# Reading an antibody interface with an OsmC-like protein

The target was an OsmC-like protein from Bacillales, possibly a single domain of it: MAHLKTVWNGSTKGNGTITGDKMDTPIAIPTVSGGSGDGANPTDLLAASAASCYAMTLIALTAARNLPVIGLVMTTEAVNSKDKGLKIIHYPEVSLPESATEEEIKFVERAFNTADMGCHIGNLLKRADAEIKIEGKISLE

The starting binder was an antibody Fv: VH: EVQLVQSGAEVKKPGESLKISCKASGYSFTSYNIGWVRQMPGKGLEWMGIIVPSESKTRYSPSFQGQVTISADKSISTAYLQWSSLKASDTAMYYCARVDTVSEFADYWGQGTLVTVSS VL: DIQMTQSPSSLSASVGDRVTITCQASQDVLFFLNWYQQKPGKAPKLLIYDAFRLHTGVPSRFSGSGSGTDFTLTISSLQPEDIATYYCQQTADTDDLTFGQGTKVEIK

The two are predicted to dock like this:
Amino acid sequence: MAHLKTVWNGSTKGNGTITGDKMDTPIAIPTVSGGSGDGANPTDLLAASAASCYAMTLIALTAARNLPVIGLVMTTEAVNSKDKGLKIIHYPEVSLPESATEEEIKFVERAFNTADMGCHIGNLLKRADAEIKIEGKISLE
Amino acid sequence: EVQLVQSGAEVKKPGESLKISCKASGYSFTSYNIGWVRQMPGKGLEWMGIIVPSESKTRYSPSFQGQVTISADKSISTAYLQWSSLKASDTAMYYCARVDTVSEFADYWGQGTLVTVSS
Amino acid sequence: DIQMTQSPSSLSASVGDRVTITCQASQDVLFFLNWYQQKPGKAPKLLIYDAFRLHTGVPSRFSGSGSGTDFTLTISSLQPEDIATYYCQQTADTDDLTFGQGTKVEIK
Repeated sequence: MAHLKTVWNGSTKGNGTITGDKMDTPIAIPTVSGGSGDGANPTDLLAASAASCYAMTLIALTAARNLPVIGLVMTTEAVNSKDKGLKIIHYPEVSLPESATEEEIKFVERAFNTADMGCHIGNLLKRADAEIKIEGKISLE
Repeated sequence: EVQLVQSGAEVKKPGESLKISCKASGYSFTSYNIGWVRQMPGKGLEWMGIIVPSESKTRYSPSFQGQVTISADKSISTAYLQWSSLKASDTAMYYCARVDTVSEFADYWGQGTLVTVSS
Repeated sequence: DIQMTQSPSSLSASVGDRVTITCQASQDVLFFLNWYQQKPGKAPKLLIYDAFRLHTGVPSRFSGSGSGTDFTLTISSLQPEDIATYYCQQTADTDDLTFGQGTKVEIK
């Protein structure tokens, strides 16, 4: 169960926080909308929720097959516009050792899409007409 | 065109040995696995085991470990299922299937080999 | 070993009806679940793999959903050629790719 407290100080150029047991996030109205820009806006928070869900789903898939994943680095871009709605692009980069087999590499390549199809938060956003794309990469180290 | 062609129906007595075959064509034999599935009369599908031709390795369902032998001959793109001593309870339809090495789905199936074991 | 339980065991529906078949795993199988169709006297046919992915050539009226322990196969508009027995299969345990017991679908 999530318990969050939102505190806002000042007017539209003010700042706020969202706090909970495991969360402490500054929030602000973006500068293009007349705010201070000194914190996350609602689109940033939606994108963060989608990114964390996707990343955790991807890691769980690789762990279930004992893949030798060295790490995951992912960037996420999100744009929310009135005429085109929410669009999110995840750029996951999975690192495998140089010794990774062809089968392990193929598993990760398929897993990029499987994680998208199985991401609960991403699917919730898709039911609200969000567009989500994945641009996955594998690095050998 | 991917095809799996199985050997013909067999009528056997308890205690006899049997080796049935599954010949694959239309793809690189070592790029996929071959699985075996039993279906007893009027019953559902049962997974028996799989052979990985590229590594010459087999994995058996616990229910079939020690009951059957799965093998392959890469030179003729053929997988085999064999019994050293058949029982009446081995009466069933036996399917082979091509199995994806990543997601382990069976996308192409043989026509089946009916094995009847009766006194 | 992972046991797969399908519901219902059989069903009867009219052409055009939406049909749902459920599959429950005894353990978390993530998305490692396939669906097969078997018509009487024929070998099984792959419909869906990795819980969601429609196999090539399968009509778009078939879809799969679910994760973890609870999965659903949906036929959005039942057709006469969909009379068959449907099986789920988990592939999380790579040593024992167990099937559900099957769901028989008939036309009223």

The site lay on target helices, where nonpolar Leu61, Ala64, Phe107 and Met117 mixed with polar Thr114 and charged Arg65 and Arg110. VL Phe31, Phe32 and Phe52 covered much of the nonpolar surface, while VH Asp100 formed a salt bridge with Arg110.

Binder residues are marked VH or VL and numbered sequentially along each chain; unmarked residues are the target's. All structures and binding outcomes here were computed, and none was measured.

## 1. VH V102L

For this binder, VH V102L was predicted to help binding. In CDR-H3, VH Val102 had packed against Phe107 and Arg110. Leucine kept Phe107, exchanged Arg110 for Glu103 and Glu104, and added a backbone hydrogen bond to Arg65. Its longer reach probably suited this surface, and an unfavorable approach of VL Arg53 to Arg110 also disappeared. This design became the current lead.

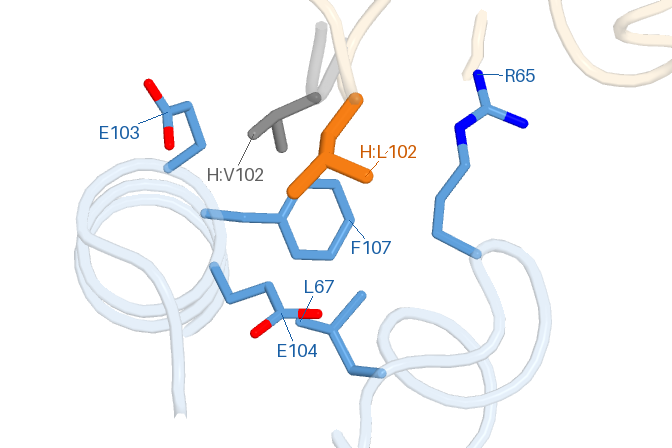
VH V102L beside Arg65, Glu103, Glu104 and Phe107, with the old binder overlaid on the new pose, the old side chain gray, the new one orange and target residues blue. The close-ups each come from a single predicted structure, whose polar contacts are dashed; some don't hold up in repeat predictions, and the text doesn't count them.

## 2. VL T91F

Our model estimated that VL T91F greatly diminished binding. In CDR-L3, VL Thr91 had hydrogen-bonded to Arg65, partly through backbone. Phenylalanine yielded no reliable pose, perhaps because its ring crowded this contact, and was dropped.

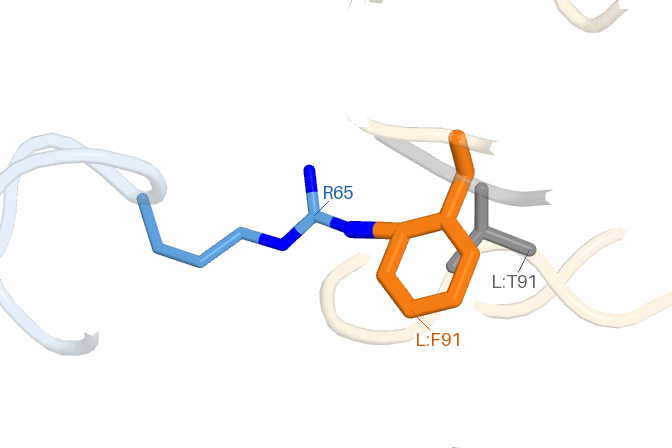
VL T91F beside Arg65.

## 3. VL F31L

With VL F31L, the result was a tighter predicted binder than the current lead. In CDR-L1, VL Phe31 had touched Thr57, Leu61, Thr114 and Gly118. Leucine kept the last two and picked up Met117, while VL Phe52 lost Gly118. A smaller nonpolar side chain may have nestled better against this helix. The substitution was carried forward.

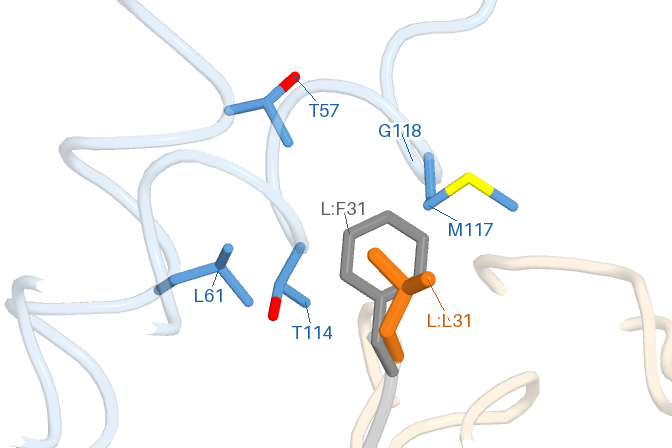
VL F31L with Thr57, Leu61, Thr114, Met117 and Gly118.

## 4. VL L31K

VL L31K seemed, in the prediction, to hurt binding badly. No dependable pose emerged. Lysine plausibly brought an unpartnered charge to the patch of Thr114, Met117 and Gly118 that leucine had covered, so leucine stayed.

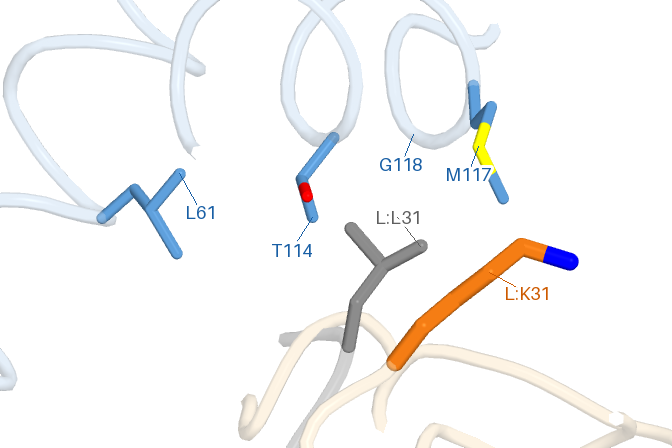
VL L31K with Leu61, Thr114, Met117 and Gly118.

## 5. VL L31F + F32K

VL L31F + F32K was worth a look, because it severely impaired predicted binding. The complex could not be placed with confidence, and the pair was discarded. Design 1 had accommodated VL Phe31 and differed from this one only at VL 32, which pointed to the lysine. It replaced a ring lying against Leu61, Ala64, Arg65 and Phe107, probably sacrificing packing while putting a positive charge near Arg65.

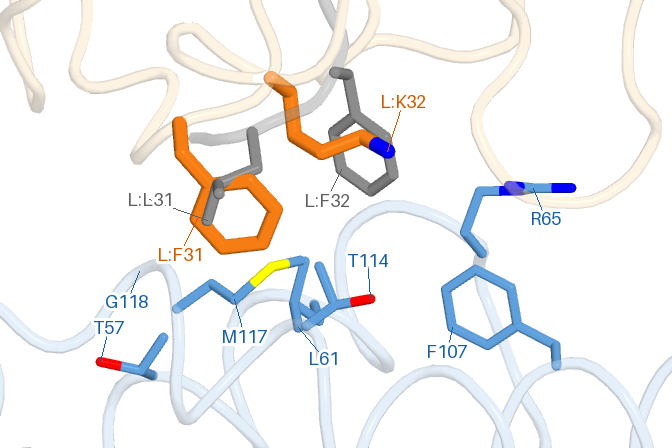
VL L31F + F32K with Leu61, Arg65, Phe107, Thr114 and Met117.

## 6. VL R53F

For this binder, VL R53F was predicted to hinder binding sharply. In CDR-L2, VL Arg53 had hydrogen-bonded to Thr114 and the backbone of Arg110. Phenylalanine merely rested against Asn113 and Thr114, and VL Phe52 shifted from Thr114 to Gly118. The lost polar bonds likely outweighed a new backbone hydrogen bond between VH Ser103 and Arg65. Arginine was retained.

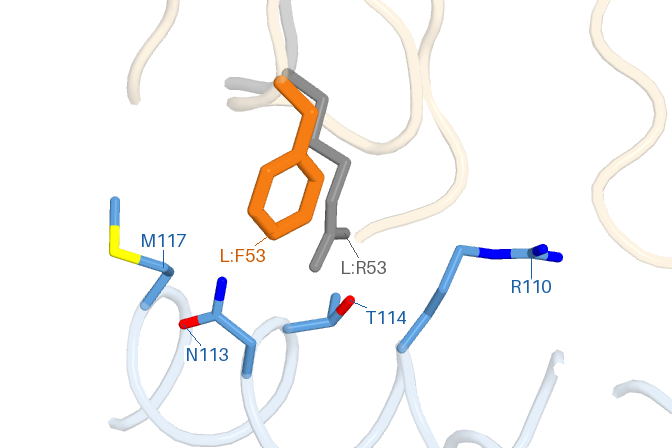
VL R53F with Arg110, Asn113, Thr114 and Met117.

## 7. VL L31W

Our model estimated that VL L31W strongly diminished binding. It found no convincing pose, and the current lead stood. Tryptophan was probably too bulky for leucine's place against Thr114, Met117 and Gly118.

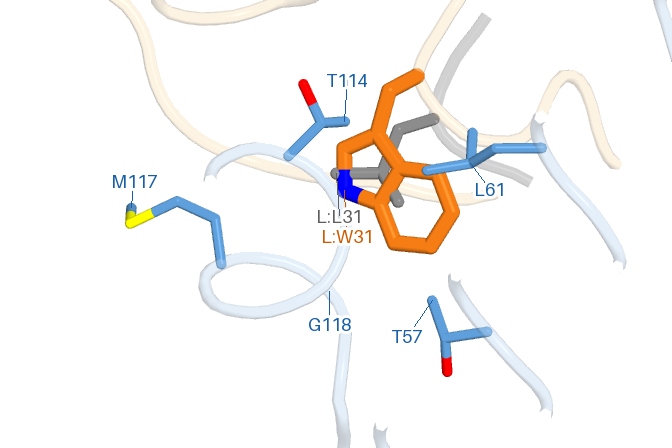
VL L31W with Leu61, Thr114, Met117 and Gly118.

## 8. VL F52Y

VL F52Y gave about as tight a predicted binder as the current lead. Tyrosine preserved the packing against Thr114 and Met117 and added a hydrogen bond to the Thr114 backbone. That bond may only have repaid the cost of taking a hydroxyl out of water. Phenylalanine stayed.

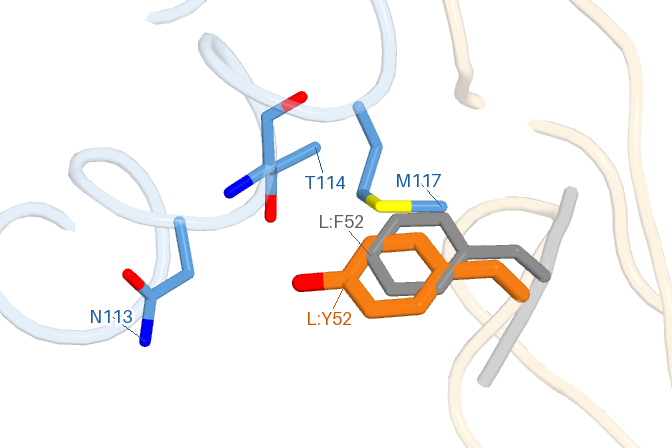
VL F52Y with Asn113, Thr114 and Met117.

## 9. VL L31Y

VL L31Y appeared to hurt modelled binding greatly. Leucine's packing against Thr114, Met117 and Gly118 gave way to an uncertain pose, and the design was set aside. Since phenylalanine had been accommodated here, the hydroxyl's extra length or polarity was the likely problem.

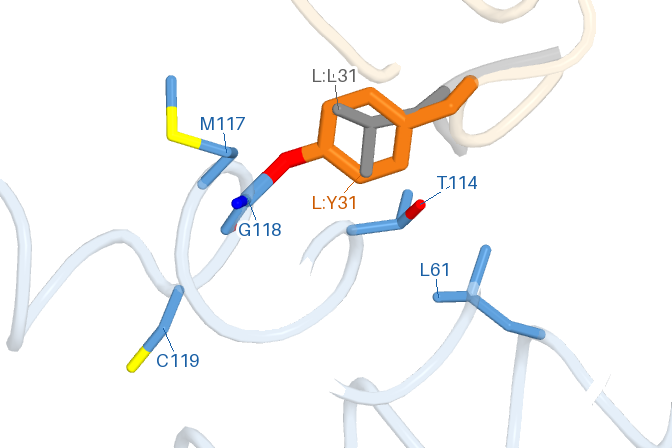
VL L31Y with Thr114, Met117, Gly118 and Cys119.

## 10. VL R53Y

VL R53Y was worth a look, because it hardly moved predicted binding. Tyrosine packed against Arg110 and Met117 and hydrogen-bonded to Asn113 and Thr114, including the latter's backbone. Elsewhere, VL Asp50 gained a salt bridge to Arg110, and VH Ser103 a backbone hydrogen bond to Arg65. Set beside phenylalanine, this suggested that hydrogen bonding mattered more here than positive charge. The current lead kept arginine.

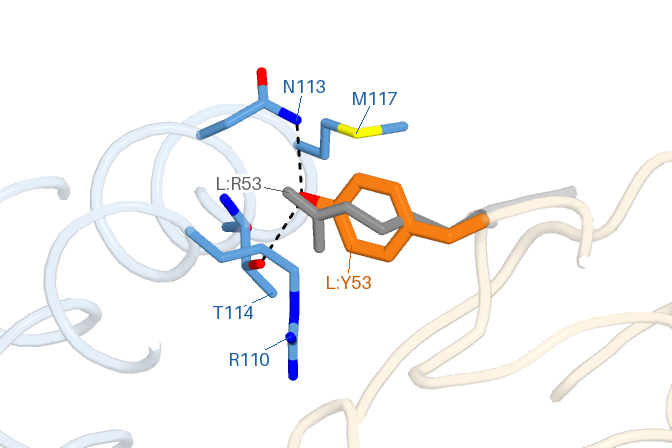
VL R53Y with Arg110, Asn113, Thr114 and Met117.

## 11. VH S28T + T101I + VL T91V

For this binder, VH S28T + T101I + VL T91V was predicted to help binding. VH 28, in CDR-H1, made no lasting target contact before or after. VH Thr101 had grazed Glu103, whereas isoleucine had no consistent partner. VL Val91, similar to threonine in shape, kept the backbone hydrogen bond to Arg65 but lost the other. These contacts did not explain the gain, and no substitution could be credited alone. All three entered the current lead.

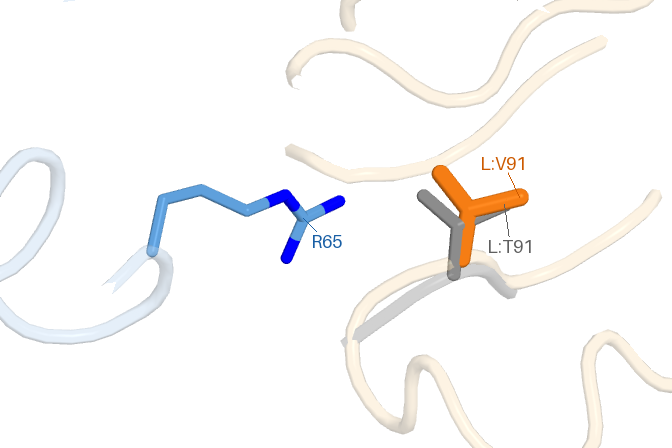
VL T91V beside Arg65.

## 12. VL R53N

Our model estimated that VL R53N diminished binding. Asparagine hydrogen-bonded to Asn113 but gave up arginine's contacts with Arg110 and Thr114, probably because it was too short. Nearby, VL Leu31 exchanged Met117 for Leu61, which VL Leu30 lost. Arginine again stayed.

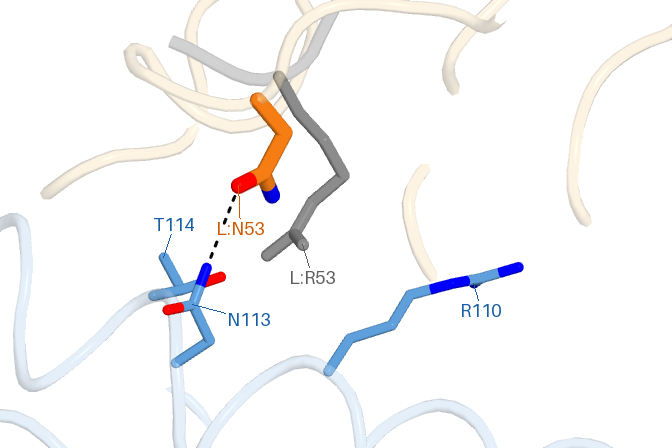
VL R53N with Arg110, Asn113 and Thr114.

## 13. VL L31H

VL L31H produced a much looser predicted binder than the current lead and was not kept. Histidine still touched Thr114 and Gly118 but lost Met117. Its polar ring was probably a poor match for a patch that had accepted leucine and phenylalanine.

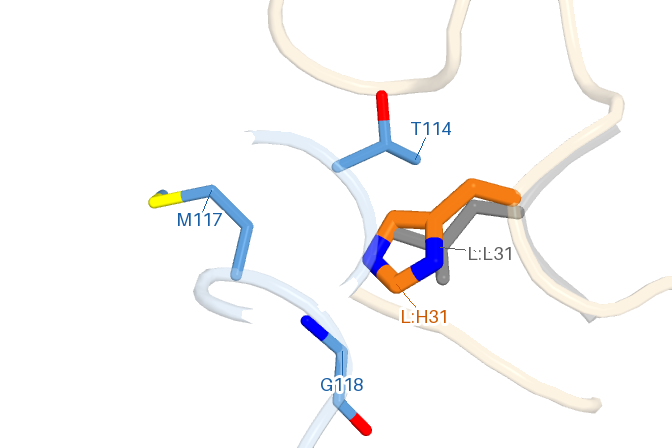
VL L31H with Thr114, Met117 and Gly118.

## 14. VL L30S + F52T + V91D

VL L30S + F52T + V91D seemed to hurt predicted binding severely. No trustworthy pose remained, and the current lead was unchanged. VL Leu30 had covered Ala60 and Leu61, VL Phe52 had covered Thr114 and Met117, and VL Val91 had made a backbone hydrogen bond to Arg65. Replacing them with small polar or charged residues plausibly stripped away nonpolar packing, though the blame could not be divided.

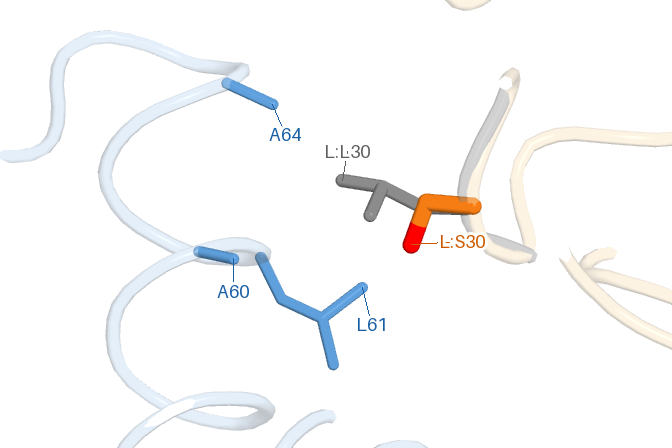
VL L30S with Ala60, Leu61 and Ala64, the variant overlaid on the earlier design's pose.

## 15. VH L102V + VL L30Q + F32Y

VH L102V + VL L30Q + F32Y merited a look, because it heavily impaired computed binding. Its pose was unreliable, and it was dropped. The design shortened VH Leu102, which had lain against Leu67, Glu103, Glu104 and Phe107, undoing the first substitution. It also added polar groups at VL 30 and 32, both facing Leu61. Any of these could have contributed.

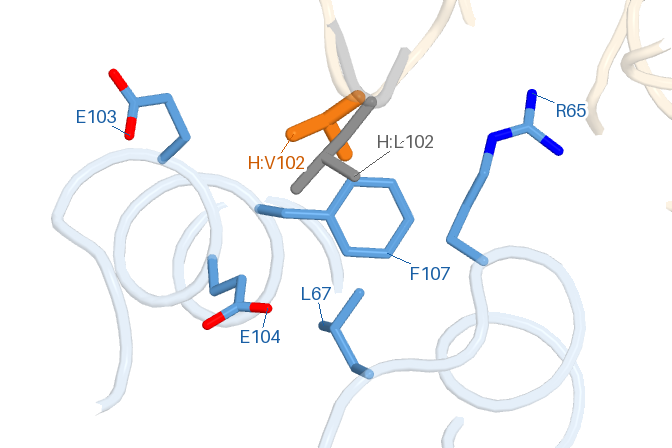
VH L102V with Arg65, Leu67, Glu103, Glu104 and Phe107, the variant overlaid on the earlier design's pose.

## 16. VH E104Y + VL A92Y

For this binder, VH E104Y + VL A92Y was predicted to help binding. Both original residues had only brushed Arg65. VH Tyr104 now packed against it, while VL Tyr92 packed against Ala64 and made a backbone hydrogen bond to Arg65. VH Ile101 gained contact with Glu103, and VH Asp100 lost its salt bridge to Arg110. Aromatic rings often lie favorably against arginine, so fuller packing may have outweighed that loss, although neither tyrosine was tested alone. Both were kept.

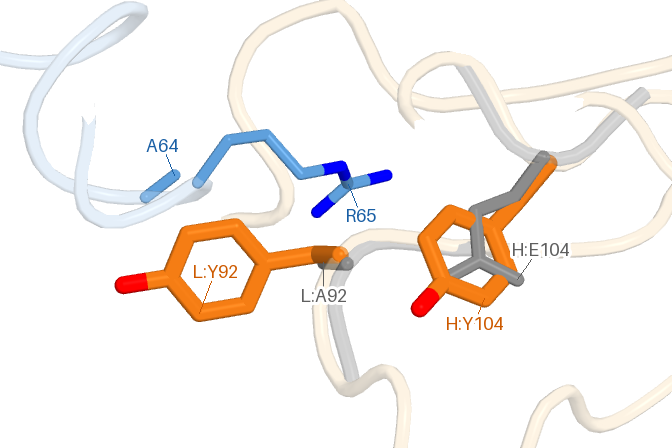
VH E104Y + VL A92Y with Ala64 and Arg65.

## What this target wants from a binder

Design 16 was the best overall, with a confidently modelled interface and far better predicted binding than the start. It carried VH S28T + T101I + V102L + E104Y and VL F31L + T91V + A92Y.

Its sequence was: VH: EVQLVQSGAEVKKPGESLKISCKASGYTFTSYNIGWVRQMPGKGLEWMGIIVPSESKTRYSPSFQGQVTISADKSISTAYLQWSSLKASDTAMYYCARVDILSYFADYWGQGTLVTVSS VL: DIQMTQSPSSLSASVGDRVTITCQASQDVLLFLNWYQQKPGKAPKLLIYDAFRLHTGVPSRFSGSGSGTDFTLTISSLQPEDIATYYCQQVYDTDDLTFGQGTKVEIK

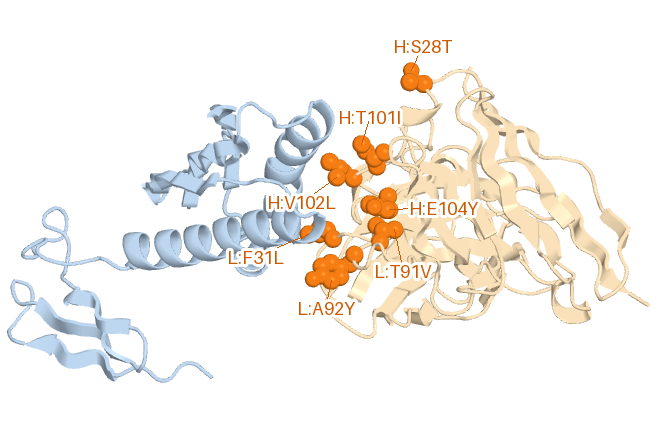
The whole final complex, with the target pale blue, the binder pale orange and side chains that differ from the start as orange spheres.

The predictions favored nonpolar coverage of the helices: leucine at VH 102 against Phe107, leucine at VL 31 against Thr114, Met117 and Gly118, and phenylalanine at VL 32 against Leu61, Ala64, Arg65 and Phe107. VL Leu30 covered Ala60 and Leu61, though it was never varied alone. Either phenylalanine or tyrosine served at VL 52.

At VL 53, they favored a long side chain able to hydrogen-bond to Thr114, either arginine or tyrosine. Around Arg65, they favored backbone hydrogen bonds, a compact residue at VL 91, and tyrosines at VH 104 and VL 92 as a pair.

They disfavored charged, polar or oversized residues at VL 31, lysine at VL 32, phenylalanine at VL 91, and phenylalanine or asparagine at VL 53.